Biochemist: What surface does this nanobody cover on the ATP synthase epsilon chain from Chelativorans sp.?

Target: MAKTFTFELVSPERLLLSEEVEQVVIPGTEGEMTVMAEHAPVMTGIKPGVITVVRAGSEREQFVVFGGFADITPDGCRLLAESATRVKELDRADLARRIEEVRAEVQGARDHETRTKAEEFLGQLTTLEGALLPA

Starting binder: EVQLVESGGGLVQPGGSLTLSCAASGFPYDAMFEAWYRQAPGKKRELVAGINSSGGTHYMDSVKGRFTISRDNAKNSVYLQMNSLRAEDTAVYYCARVDKDGPRMEYFWHWGQGTLVTVSS

Co-folded model of the target and the binder:
């Protein structure tokens, strides 16, 4: 019997999610984090990446996030995203444009850590692009 | 009526400083987040700094150590102190606030009009 907590995802692009969920995996700046009910309080930056929400009944949904920060408490997780989009609602042209923007970030990165983070995000996006291409 | 009004933008030389202010009025609810965003010509809007309801802060990497977000609850205002400004900081800066209507579990996103910051070498 998994406990639930409130996950709130806020973005300027009018994506507003407020649901009771069992688990959220977020791409924290210090590393991927799994958030569950009664998680110790923490505030973390959010690097570009994929959020995975696990609802009751093991239903999963994914969101692409392009930076932000999260406020995590035992009662909930509140995430302010720079932008976020449900994976199932991704537009192919917008995804392709985002991929090119991230490629430019990789090429322009000033240090190894920044380049590595951008390369990881690029890999996630290209994987999503492959999954969205119908045969 | 709910309003956010930014001020403090202007022209400044590289290495200079500016303080942006955001005065809020008509907000009967607790803010979930308050933040500064910026948008340079031809670029997407990006989160610069955020502050949560407990006073915790977060900054994008390129501004850490140079910018400071703060809040004065008595004046219902949020500030962005910008130091060591660079040409790449040139953008329209927007104050943003997310409010929660606790009784209805609804969330509202509010934006100011924007204030232009130009850093010219």
């Amino acid at each position: 019997m998994a406990k639930t907590f409130t996950f709130e995802l806020v973005s300027p692009e009018r994506l507003l999610l407020s649901e009771e969920v069992e688990q959220v995996v977020i791409p924290g700046t210090e590393g991927e984090m799994t958030v569950m009910a009664e998680h110790a309080p923490v505030m973390t930056g959010i690097k570009p990446g994929v959020i995975t929400v696990v609802r009751a009944g093991s239903e999963r949904e994914q969101f692409v996030v392009f930076g932000g920060f999260a406020d995590i408490t035992p009662d909930g997780c509140r995430l302010l995203a720079e932008s976020a989009t449900r994976v199932k609602e991704l537009d192919r042209a917008d995804l392709a444009r985002r991929i090119e923007e991230v490629r430019a970030e990789v090429q322009g990165a000033r240090d190894h850590e920044t380049r590595t983070k951008a390369e990881e995000f690029l890999g996630q996006l290209t994987t999503l692009e492959g999954a969205l291409l119908p045969a | 009526e709910v309003q956010l009004v930014e001020s403090g933008g202007g022209l400044v030389q590289p290495g200079g400083s500016l303080t942006l202010s955001c005065a809020a009025s008509g907000f009967p609810y607790d803010a979930m987040f308050e933040a500064w965003y910026r948008q340079a010509p031809g670029k997407k809007r990006e989160l610069v700094a955020g502050i949560n309801s407990s006073g915790g802060t977060h900054y994008m990497d390129s501004v850490k150590g140079r910018f400071t977000i703060s809040r004065d609850n008595a004046k219902n205002s949020v500030y962005l102190q910008m130091n060591s400004l660079r040409a790449e900081d040139t953008a329209v800066y927007y104050c943003a606030r997310v409010d929660k209507d606790g009784p209805r579990m609804e969330y509202f996103w509010h934006w100011g009009q924007g204030t232009l910051v130009t850093v010219s070498s």

Structural biologist: A face made mostly of beta strands and adjoining loops, where the target's nonpolar V10, P12, F69 and L80 lie among its charged E8, D71 and R78. Numbering runs sequentially along each chain, not by an antibody scheme. All structures and binding changes here are computed predictions, not measurements.

Biochemist: Take the binder edits N to S at position 52 and K to L at position 100. Beneficial, detrimental or neutral?

Structural biologist: Strongly beneficial, as predicted. In CDR2, S52 keeps the hydrogen bond to target D71, and binder S54 adds another. In CDR3, L100 has no steady contact, giving up lysine's salt bridge to target E8 but removing a positive charge near target R78. Either edit could be responsible. Both enter the parent sequence, the best design so far.

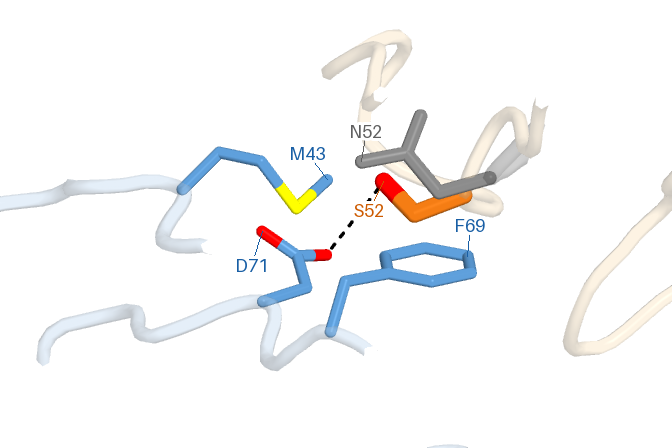
N to S at position 52 beside target M43, F69 and D71, with the old side chain gray, the new orange and target residues blue. The close-ups each come from a single predicted structure, whose polar contacts are dashed; only those that persist from model to model count as bonds in the text.

Biochemist: Any binding benefit from Y to L at position 107?

Structural biologist: None, it's a large predicted liability. This CDR3 tyrosine hydrogen-bonds to target E8 and rests against V10 and L15. Leucine lacks its ring and hydroxyl, but the mutant cannot be placed reliably, so its contacts are unknown.

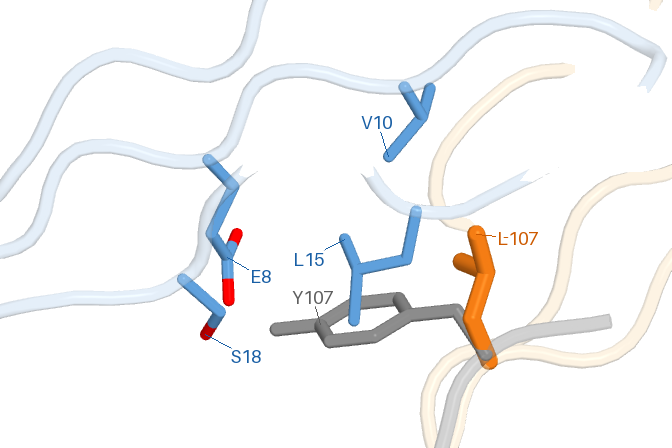
Y to L at position 107, with target E8, V10, L15 and S18.

Biochemist: Do F to W at position 33 and W to Y at position 109 hurt binding?

Structural biologist: Yes, badly, in the prediction. F33 in CDR1 sits against target V10, F69, R78, L79 and L80, while W109 in CDR3 covers target P12 and bonds to the S11 backbone. No trustworthy arrangement emerges for the mutant, and I can't divide the blame.

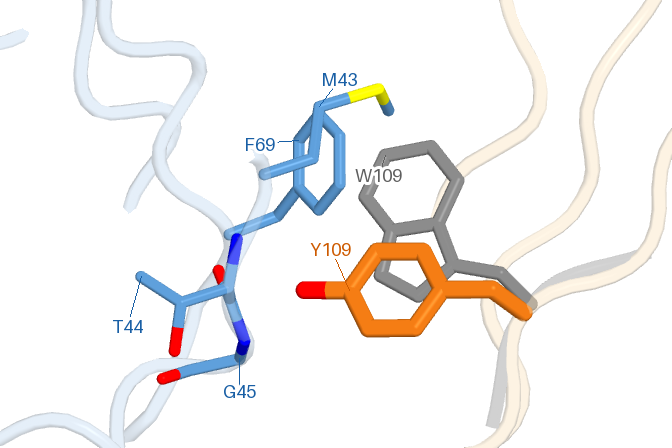
W to Y at position 109, with the old binder laid onto the new pose near target M43, T44, G45 and F69.

Biochemist: Is the mutant with F to V at position 33 stronger or weaker than the parent sequence?

Structural biologist: Predicted to be far weaker. Valine keeps target F69 and L80 and picks up M43, but loses V10, R78 and L79, and the binder shifts. It is probably too small to fill the ring's space.

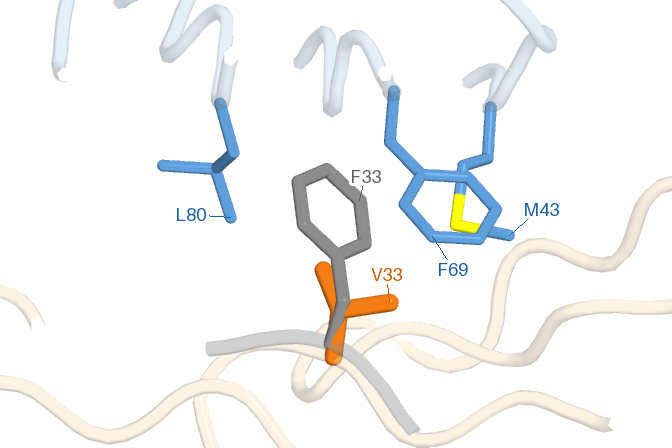
F to V at position 33, with the old binder overlaid on the new pose beside target M43, F69 and L80.

Biochemist: With Y replacing the ring instead, F to Y at position 33, would the binder hold on more firmly?

Structural biologist: No, far less firmly by the calculation, and with no dependable pose. Tyrosine adds only a hydroxyl, so I infer that this largely nonpolar site lacks room or a partner for it.

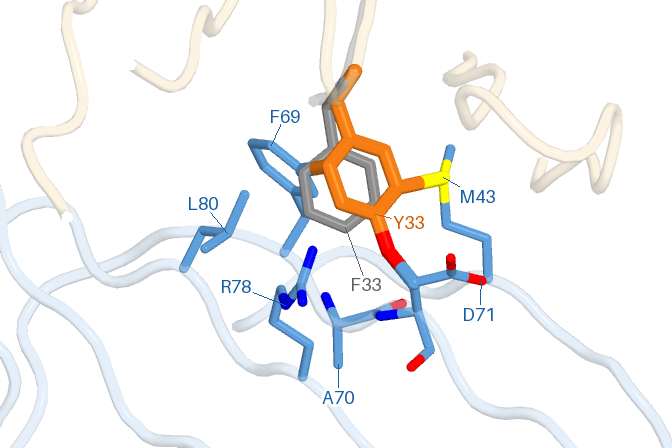
F to Y at position 33, with the old binder overlaid on the new pose near target F69, D71, R78 and L80.

Biochemist: How would you label F to W at position 33 with G to D at position 56?

Structural biologist: Severely detrimental to predicted binding. G56 in CDR2 only grazes target M43, and the mutant's placement is uncertain. Tryptophan may be too bulky for position 33, though it never appears as a lone edit.

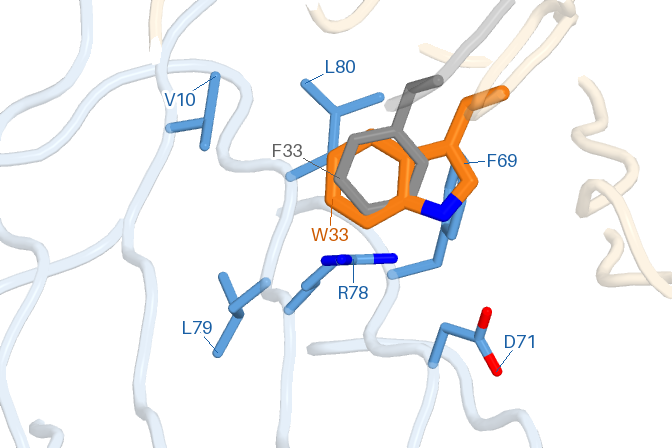
F to W at position 33, with target V10, F69, D71, R78, L79 and L80.

Biochemist: Any gain from G to A at position 50?

Structural biologist: None, it's a predicted liability. This CDR2 glycine brushes target F69, whereas alanine brushes L80. Binder L47 loses its contact with target F69 and its backbone hydrogen bond to E82, suggesting that even a methyl disturbs nearby packing.

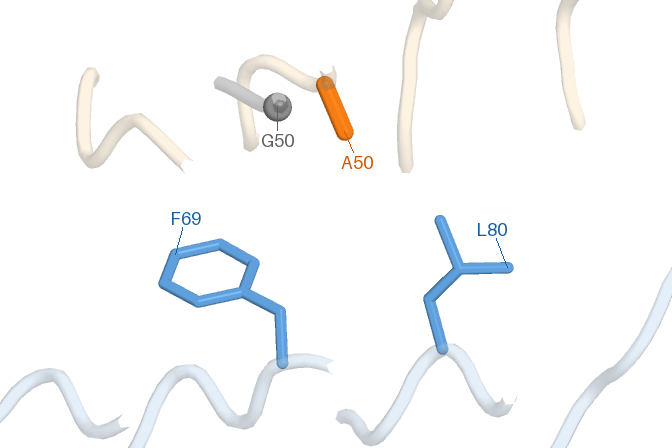
G to A at position 50, with target F69 and L80.

Biochemist: Does M to K at position 105 hurt?

Structural biologist: No, it's predicted to help slightly, and it joins the parent sequence. Neither residue at this CDR3 position touches the target steadily in this comparison, so the contacts don't explain the gain.

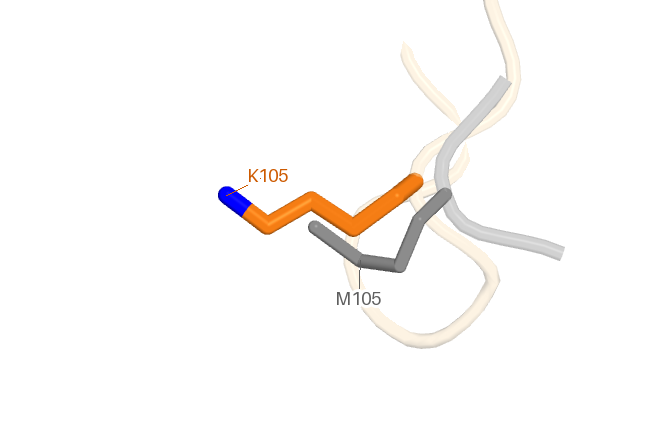
M to K at position 105, with no target residue close enough to draw.

Biochemist: Stronger or weaker with F to I at position 33?

Structural biologist: Much weaker, as modelled. Like valine, isoleucine touches target M43, F69 and L80 but loses V10, R78 and L79. The binder moves, and its S52 loses the bond to target D71. Being hydrophobic is apparently not enough without the flat ring.

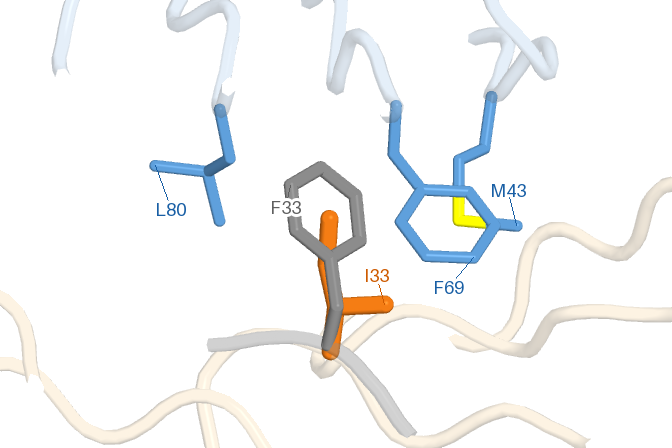
F to I at position 33, with the old binder overlaid on the new pose beside target M43, F69 and L80.

Biochemist: Would V to F at position 98 give a firmer hold?

Structural biologist: Yes, a firmer one is predicted. In the parent sequence, this CDR3 valine makes no lasting contact, while phenylalanine reaches target P12 and L80, plausibly filling a nonpolar gap. Some neighboring contacts go, but binder L100 now meets target L15, and binder Y107 bonds to the target's P12 backbone. The edit is carried forward.

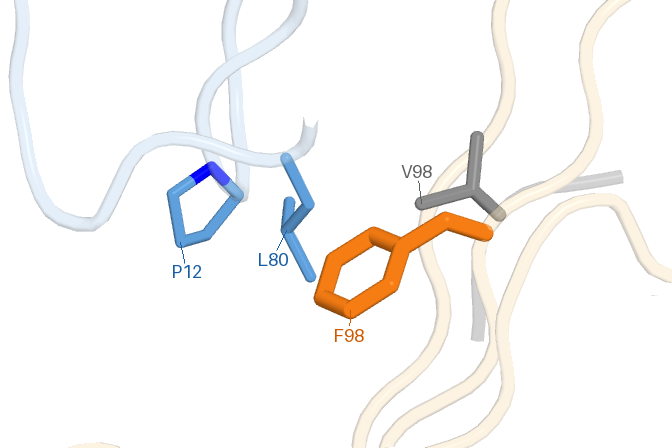
V to F at position 98, with target P12 and L80.

Biochemist: Which label fits H to T at position 58 with W to H at position 109?

Structural biologist: Detrimental, by prediction. T58 in CDR2 keeps target F69, adding M43 and a bond to the G45 backbone. H109 keeps target P12 and E13 and bonds to the P12 backbone. However, framework Y37 loses target P12, and framework W111 its bond to target E13. Those losses may outweigh the gains, but neither edit is isolated.

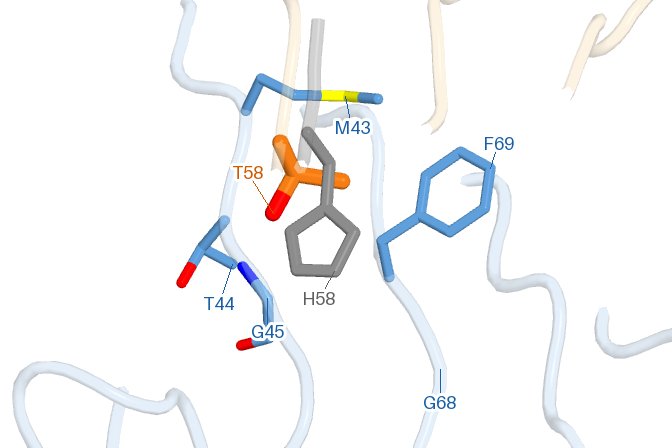
H to T at position 58, with target M43, T44, G45, G68 and F69.

Biochemist: Any benefit from M to L at position 32 with G to R at position 102?

Structural biologist: No predicted benefit or harm, so the parent sequence stands. L32 in CDR1 touches target V10 and R78, as methionine does. In CDR3, glycine skims target E8, while arginine forms a salt bridge with it but sits near target R78. Attraction and repulsion may cancel.

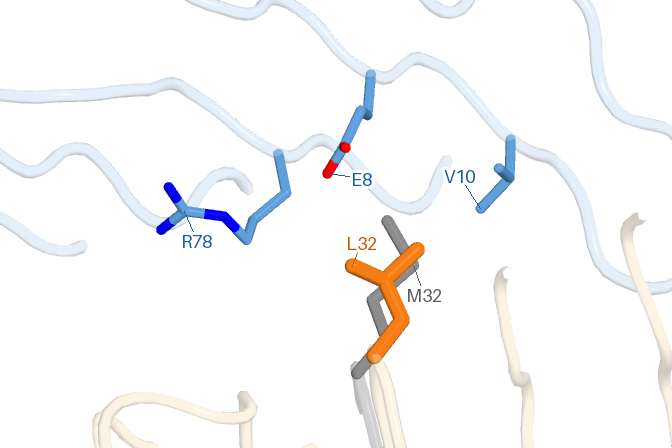
M to L at position 32, with target E8, V10 and R78.

Biochemist: Does binding suffer from F to L at position 33 with G to W at position 56?

Structural biologist: Yes, predicted binding falls sharply, and no reliable pose remains. Leucine removes the ring lying against target F69 and L80, while tryptophan adds bulk near target M43. Either could matter, though the result fits the other replacements of F33.

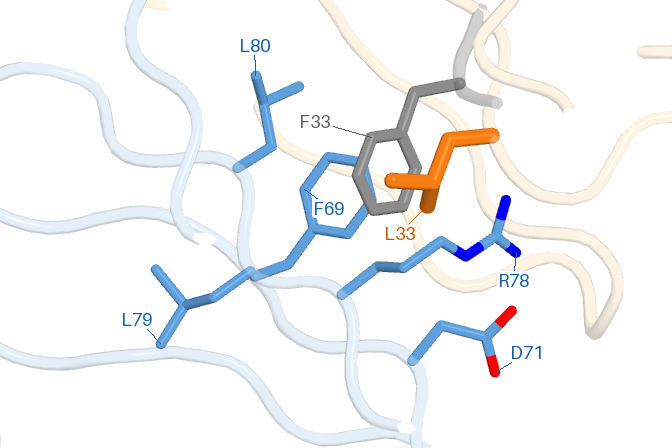
F to L at position 33, with target F69, D71, R78, L79 and L80.

Biochemist: Is the mutant with Y to L at position 107 and W to T at position 109 stronger or weaker?

Structural biologist: Neither, it's predicted to be about on par, and isn't kept. L107 retains target V10, R14 and L15 but loses tyrosine's backbone bonds. T109 loses target E13 but touches P12 and bonds to its backbone. So the leucine that is so costly earlier is tolerated here, perhaps because of T109, or because the parent sequence now carries F98 and K105.

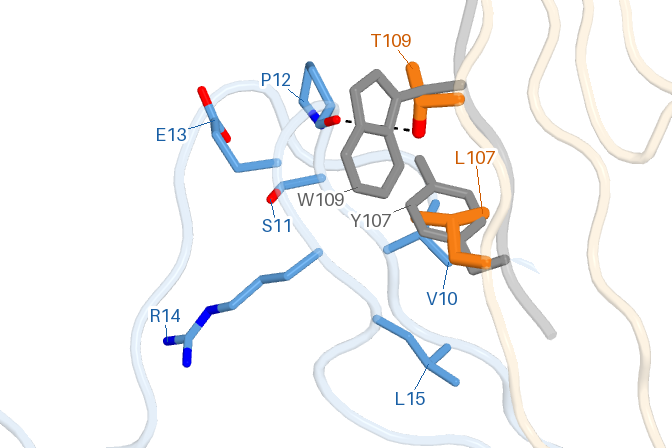
Y to L at position 107 and W to T at position 109, with target residues V10 through L15.

Biochemist: Would M to Y at position 32 with Y to N at position 107 tighten the hold?

Structural biologist: No, the modelled hold is far looser. Y32 leaves target V10 and bonds to the backbones of D71 and R78. N107 loses tyrosine's whole grip on target V10 through L15, and the binder shifts. That lost packing is a plausible cause, but either edit may contribute.

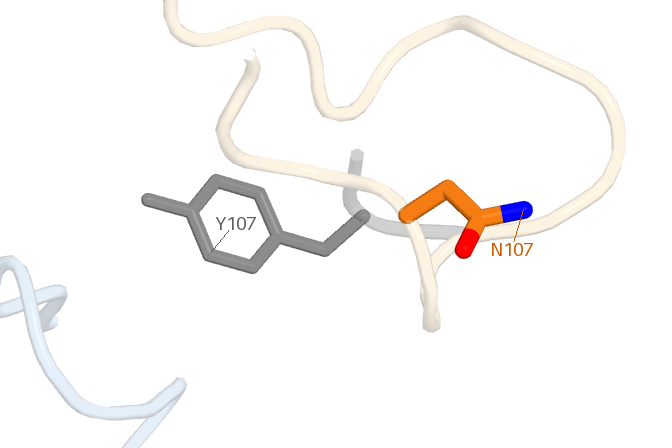
Y to N at position 107, with the old binder overlaid on the new pose and no target residue close enough to draw.

Biochemist: And L to K at position 100 with W to M at position 109: beneficial, detrimental or neutral?

Structural biologist: Detrimental, as computed. K100 trades packing against target E8 and L15 for a salt bridge to E8, again near the positive R78. M109 touches target R14 instead of P12 and E13. Repulsion, lost loop coverage or both could explain it.

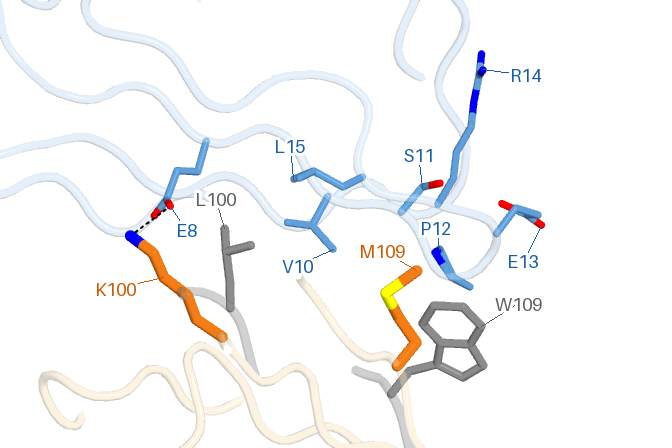
L to K at position 100 and W to M at position 109, with target E8 and V10 through L15.

Biochemist: Which design comes out best overall?

Structural biologist: The one carrying S52, F98, L100 and K105. It is predicted to bind far better than the start, with a confidently modelled interface.

Its sequence: EVQLVESGGGLVQPGGSLTLSCAASGFPYDAMFEAWYRQAPGKKRELVAGISSSGGTHYMDSVKGRFTISRDNAKNSVYLQMNSLRAEDTAVYYCARFDLDGPRKEYFWHWGQGTLVTVSS

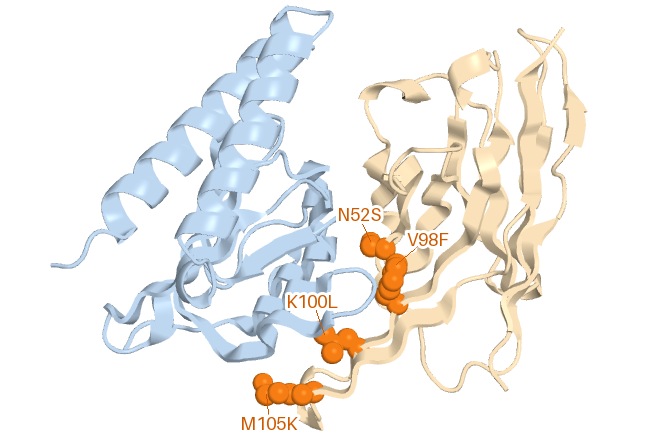
The whole final complex, with the target pale blue, the binder pale orange and side chains that differ from the start as orange spheres.

Biochemist: So what does this target want from a binder?

Structural biologist: The predictions favor phenylalanine at binder position 33, against target F69, R78 and L80, and another at 98, against target P12 and L80. Around these, they favor serines at 52 and 54 bonding to target D71, and leucine at 100, though the edits at 52 and 100 are never tested alone. Binder Y107 and W109 cover the target's P12 loop, where leucine and threonine together can stand in, and methionine or leucine at 32 covers target V10. Framework Y37, L47 and W111 extend the interface.

They argue against replacing F33, enlarging G50 or giving up nonpolar packing at 107. Positive charges near target E8 show no advantage in the pairs tried, possibly because target R78 is so close.